# Side-chain replacements in a minibinder for superoxide dismutase

The target is superoxide dismutase [Cu-Zn] 2 from Aquifex aeolicus.

Target sequence: QDLKAHAELINTEGEVIGKAELIETNSGVLIKLNAKGLPPNAELAFHIHERGECKPPTFKSAKGHFNPYGKKHGLLNPEGPHAGDMPNIYTDDKGNVRVQVLNPFVTLKKGEKNSLFKEGGTALVIHSGPDDYKSDPAGNAGKRIACGVIR

Starting binder sequence: RSERERLLEFAYGKLPYLKERAEAAGAKANLNYDPDDWELYTVDHLGKIKESMLEYDREVQEAERRQ

The predicted pose of the binder on its target:
Amino acid sequence: QDLKAHAELINTEGEVIGKAELIETNSGVLIKLNAKGLPPNAELAFHIHERGECKPPTFKSAKGHFNPYGKKHGLLNPEGPHAGDMPNIYTDDKGNVRVQVLNPFVTLKKGEKNSLFKEGGTALVIHSGPDDYKSDPAGNAGKRIACGVIR
Amino acid sequence: RSERERLLEFAYGKLPYLKERAEAAGAKANLNYDPDDWELYTVDHLGKIKESMLEYDREVQEAERRQ
Repeated sequence: QDLKAHAELINTEGEVIGKAELIETNSGVLIKLNAKGLPPNAELAFHIHERGECKPPTFKSAKGHFNPYGKKHGLLNPEGPHAGDMPNIYTDDKGNVRVQVLNPFVTLKKGEKNSLFKEGGTALVIHSGPDDYKSDPAGNAGKRIACGVIR
Repeated sequence: RSERERLLEFAYGKLPYLKERAEAAGAKANLNYDPDDWELYTVDHLGKIKESMLEYDREVQEAERRQ
């Protein structure tokens, strides 16, 4: 049984700039992201949000971070993290990123509290600046610059 | 006005002012806020936004004194 999902990421103008493959593992969900057209030479926040809607230009339709356990934001916050919290990604000098990250807090299995296939869906969001890993509720990461519904 | 509305008014008014002053003074401050998200925030979180802005205001004032 292979549990997989994918996301097509769009920028604030609605243009497709990348894709992600999500793969269930025994240790969480492995996310393989390949995107372009991002700020070059930048450290950017990368999160799972709690609504599977990506309406440009602001992507506030994706709502807040996926947080089924009611914790604070931040991988370095002793009261955190959100299930949707993940390490920052780094773009190259052309604005490209190719990264793989394991999120141990989520699952693709339906019916679980932390499932990415819950009612209302979920989305991947890239922000304009880095997650500071501490500041609730969003890590002070700046604007949402890319969004992809997880399907 | 509710407390939430007062906090939003403070944040919306203060942010551009702090950004302009920090740039002019050469101050390095983390002013990486996203006002579009503030409508999703609780009163408690907006209070934390205000406190962080007041801290950056002090940092900018210090940078201004050193020029």

All structures and binding effects here are computational predictions, with no experimental measurement behind them.

## N to H at position 30

Is binding weaker or stronger with N to H at position 30?

Prediction: Neither. The replacement puts an imidazole ring in place of a small amide in a binder loop. Neither the start nor this variant has a reliable modelled pose, so the start remains the best design so far.

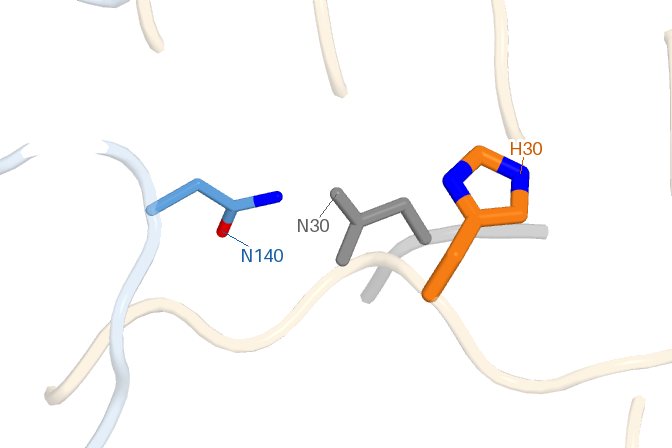
N to H at position 30, with the old side chain gray, the new one orange and target N140 blue. These views use one predicted model apiece and draw its polar contacts as dashes; the description keeps to bonds found in a majority of the models.

## H to L at position 45

Does binding drop with H to L at position 45?

Prediction: No, it stays equally poor. Leucine makes this spot in the binder's third helix more hydrophobic, but the binder still finds no convincing place on the target. H45 stays.

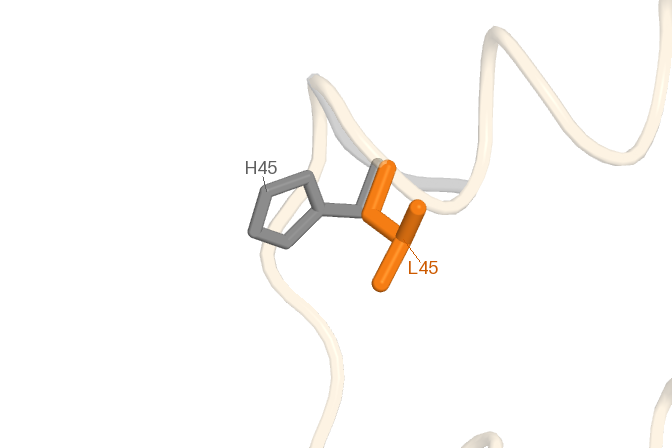
H to L at position 45, with the old binder overlaid on the new pose.

## Y to G at position 33

Is the variant with Y to G at position 33 at least as good as the best design so far?

Prediction: Yes, but it only matches that low bar. Glycine removes an aromatic ring and generally loosens a loop. Docking remains uncertain, and the binder keeps Y33.

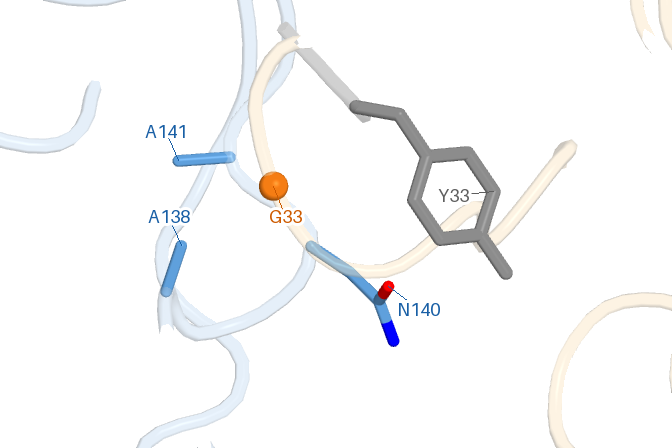
Y to G at position 33, overlaid on the new pose, with target A138, N140 and A141.

## E to Q at position 39

Is there reason to worry that E to Q at position 39 harms binding?

Prediction: No, it seems to leave binding as poor as before. Removing this negative charge from the binder's second helix yields no dependable interface, so the replacement is dropped.

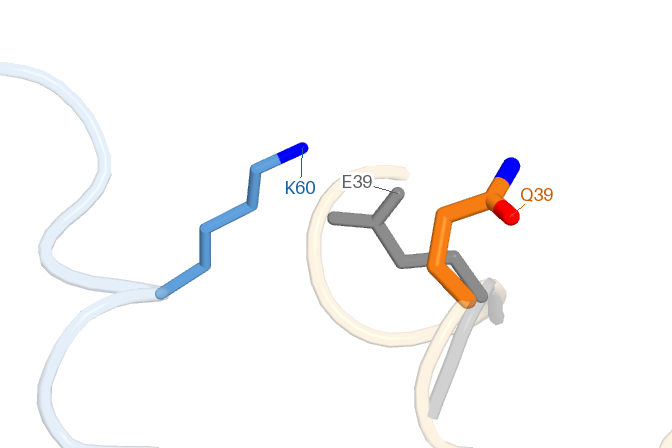
E to Q at position 39, with target K60.

## L to D at position 40

How would L to D at position 40 change engagement with the target?

Prediction: It leaves engagement unchanged. A carboxylate replaces a hydrophobic group in the second helix, and neither version can be placed with confidence. The binder retains L40.

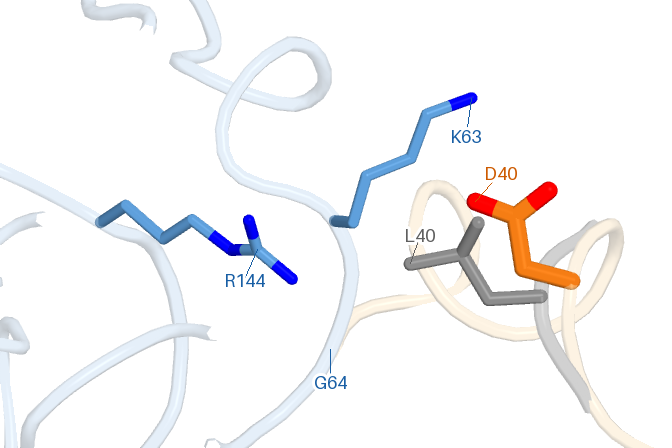
L to D at position 40, with target K63, G64 and R144.

## A to L at position 27

Does A to L at position 27 make a weaker or a stronger binder?

Prediction: Neither. Extra hydrophobic bulk in this binder loop leaves the pose unresolved, and alanine stays.

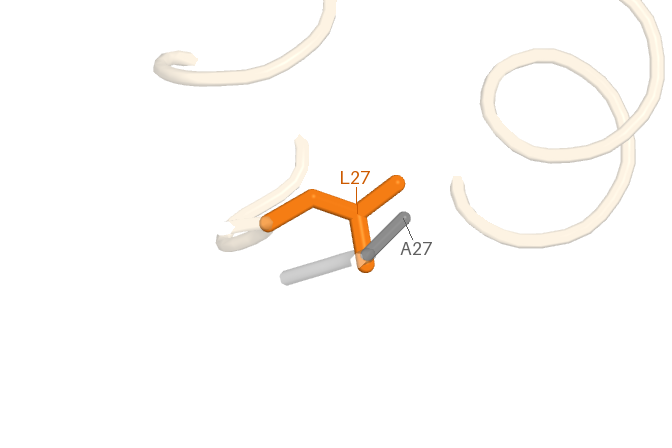
A to L at position 27 of the binder.

## D to G at position 37

Does binding fall with D to G at position 37?

Prediction: No, it holds at the same low level. Glycine takes a charge out of the second helix and adds flexibility, with no trustworthy contacts before or after. The binder keeps D37.

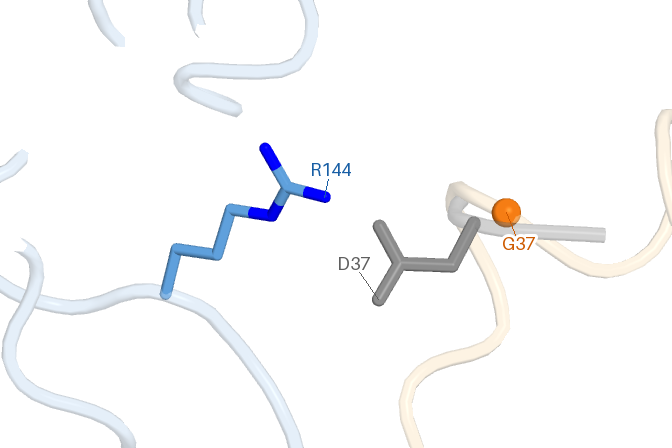
D to G at position 37, with target R144.

## Y to F at position 41

Does Y to F at position 41 meet the standard of the best design so far?

Prediction: Yes, in a tie between poor designs. This binder loop residue keeps its ring and loses its hydroxyl, but no clear binding mode emerges. The variant is set aside.

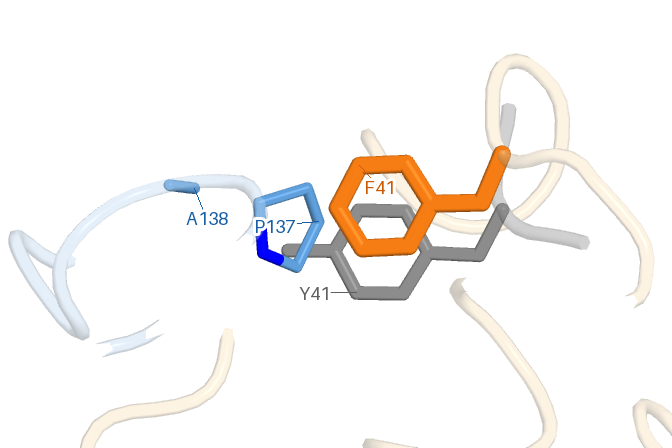
Y to F at position 41, with target P137 and A138.

## N to Q at position 32

Might N to Q at position 32 damage binding?

Prediction: No, binding seems just as poor either way. Lengthening this loop amide by one methylene does not settle the binder onto the target. The start is still the best design so far.

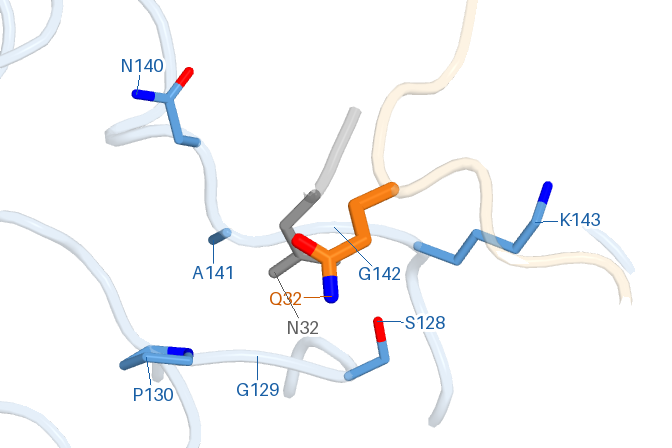
N to Q at position 32, with target residues including G129, N140, G142 and K143.

## D to N at position 34

What does D to N at position 34 do to engagement?

Prediction: It strengthens engagement. The binder now takes a credible pose, with its loop residue N34 resting against target G142 and K143.

An acid might seem the natural partner for a lysine, but a carboxylate is costly to strip of water. A neutral amide of similar size may lie more easily against this loop, and may also ease repulsion from binder D36 and D37. These are inferences, since there is no reliable earlier pose to compare. N34 is carried forward.

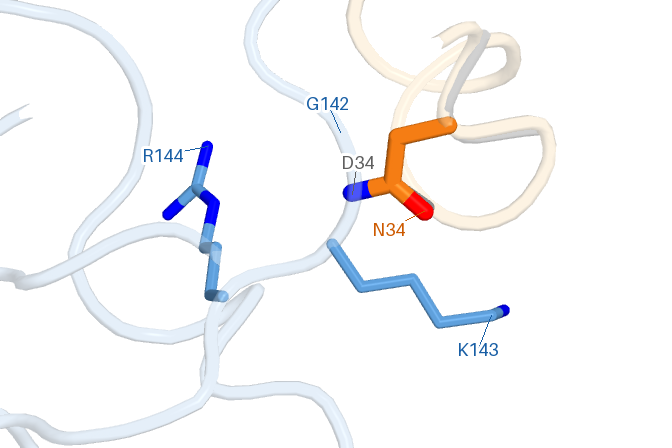
D to N at position 34, with target G142, K143 and R144.

## D to Y at position 36

With N34 in place, does D to Y at position 36 weaken or strengthen the binder?

Prediction: It weakens it. D36, in the binder's second helix, lies against target T58 and forms a salt bridge with target K143. With tyrosine the pose becomes uncertain, probably because a bulky neutral ring cannot replace that charge pair. D36 stays.

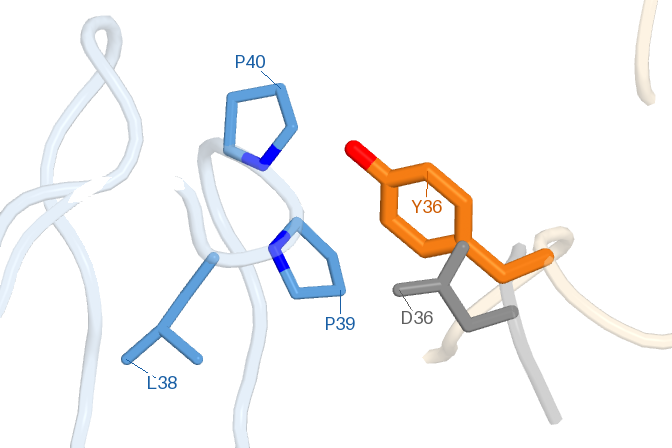
D to Y at position 36, overlaid on the new pose, with target L38, P39 and P40.

## N to R at position 30

Does binding decline with N to R at position 30?

Prediction: Yes, it declines. Binder N30 makes a backbone hydrogen bond with target N140, whereas the arginine variant has no dependable pose. A long, charged side chain may disturb the loop's fit, though a backbone contact alone does not explain the loss. N30 is retained.

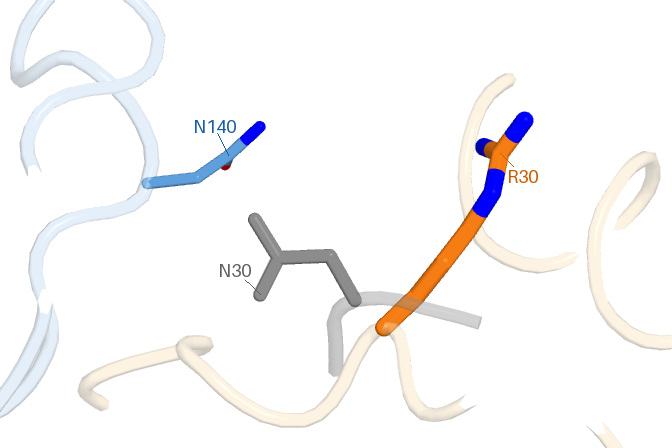
N to R at position 30, with target N140.

## D to W at position 36

Can D to W at position 36 at least match the best design so far?

Prediction: No, it falls short. The binder again gives up the acid that touches target T58 and pairs with K143, and again loses its defined pose. Both aromatic replacements add bulk while removing charge, so either effect could be responsible. D36 remains.

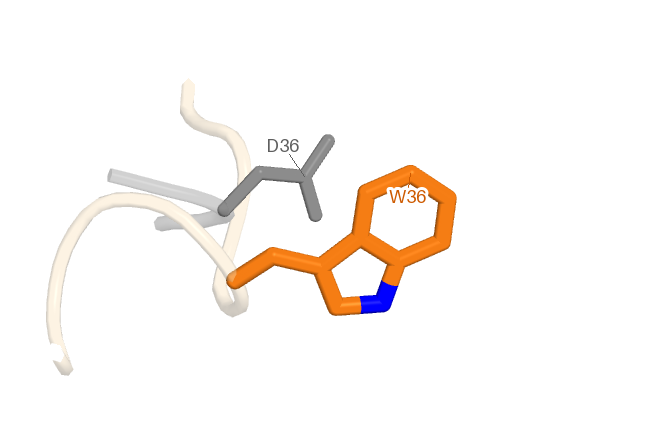
D to W at position 36, with the old binder overlaid on the new pose.

## D to E at position 37

Should a designer fear for binding with D to E at position 37?

Prediction: Yes, binding is expected to worsen. Binder D37 forms a salt bridge with target R144. Glutamate keeps the charge, yet the variant cannot be placed reliably, which suggests that the extra methylene puts the carboxylate out of position. The shorter acid is kept.

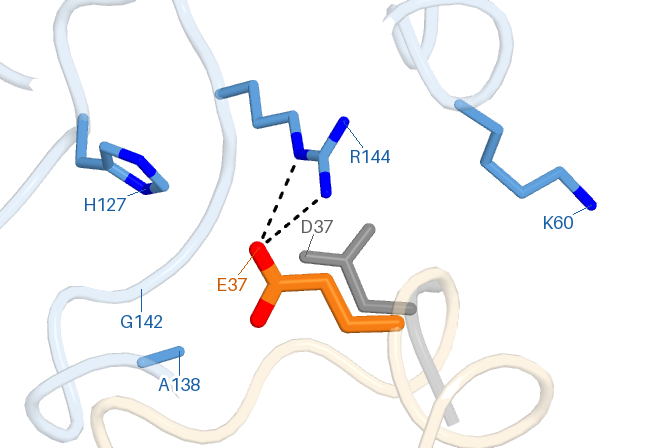
D to E at position 37, with target K60, H127, A138, G142 and R144.

## Y to S at position 33

How does Y to S at position 33 affect engagement?

Prediction: It weakens engagement. Binder Y33 only grazes target N140 and G142, yet with serine the pose is in doubt. Such light contacts do not account for the result; perhaps the ring helps shape the binder's own loop. Y33 stays.

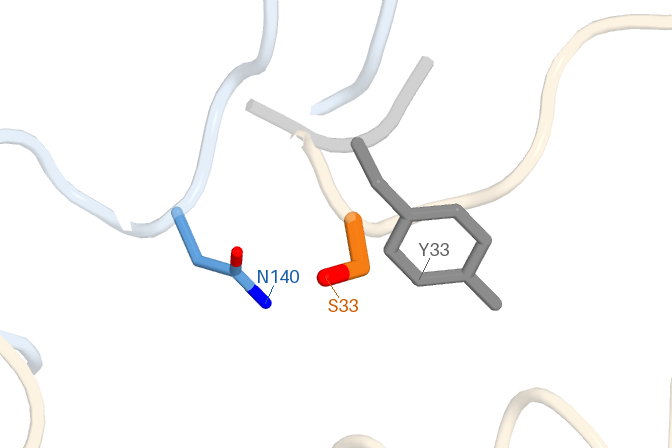
Y to S at position 33, overlaid on the new pose, with target N140.

## K to S at position 48

Is the binder weaker or stronger with K to S at position 48?

Prediction: Much stronger. K48, in the binder's third helix, forms a salt bridge with target D136 but also sits near the positive charge of target K72. Serine nestles against D136 and hydrogen-bonds to it, plausibly keeping a polar link while relieving the repulsion.

The wider interface adjusts too. Binder N30 gains a hydrogen bond to target D132, binder Y33 settles against target N140, and binder I49 meets target P137, while binder H45 loses its hydrogen bond to D136. The smaller side chain may allow a closer fit overall. S48 joins N34 in the best design so far.

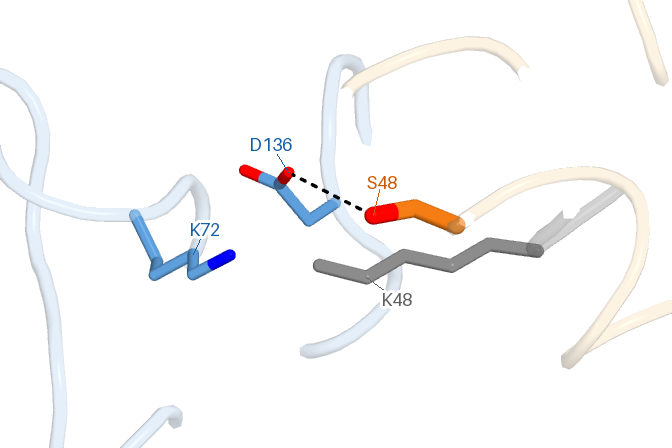
K to S at position 48, with target K72 and D136.

## H to Q at position 45

Does binding drop with H to Q at position 45?

Prediction: No, it climbs. In the binder's third helix, histidine and glutamine both lie against target P137, so the contacts leave the gain unexplained. Glutamine may fit more flexibly or better support the helix. Q45 is kept.

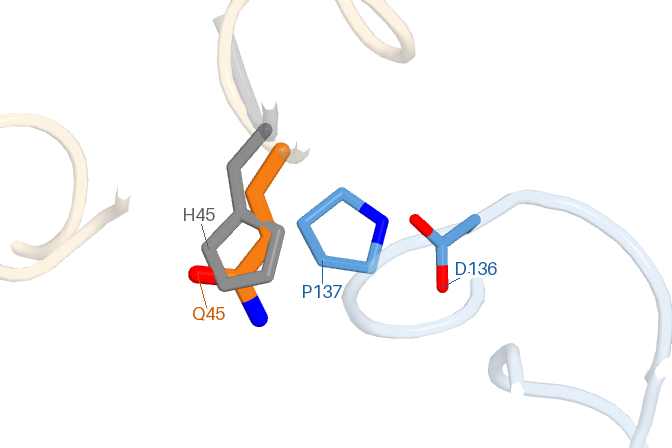
H to Q at position 45, with target D136 and P137.

## The resulting design

The best design overall combines D to N at position 34, K to S at position 48 and H to Q at position 45. It has a confidently modelled interface and is predicted to bind far better than the start.

Final sequence: RSERERLLEFAYGKLPYLKERAEAAGAKANLNYNPDDWELYTVDQLGSIKESMLEYDREVQEAERRQ

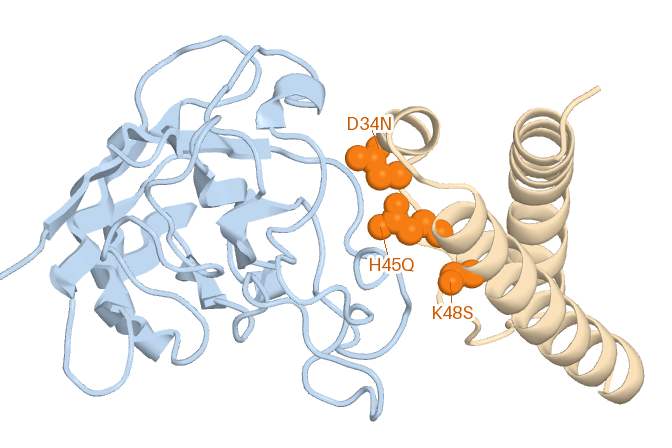
The final complex, with the target pale blue, the binder pale orange and side chains that differ from the start as orange spheres.

## What this target wants from a binder

Along the target loop from N140 to K143, the predictions favor neutral binder residues: asparagine at 34, asparagine over arginine at 30, and tyrosine over serine at 33. Binder N32 adds a hydrogen bond between its backbone and that of target G142. The target's positive K143 and R144 are met by short acids at binder positions 36 and 37.

Around target D136 and P137, the predictions favor a small hydrogen-bonding serine at binder position 48 and glutamine at 45. Binder Y41 and I49 also cover target P137, binder L40 rests on target K60 and K63, and binder Y56 hydrogen-bonds to target S135. Preferences at these four positions remain open: 49 and 56 are untested, and ties between designs without reliable poses say little about 40 and 41.

The predictions argue against aspartate at 34, large aromatics at 36, a longer acid at 37 and lysine at 48. A charged binder residue seems to help when both its reach and its neighbors on the target suit it.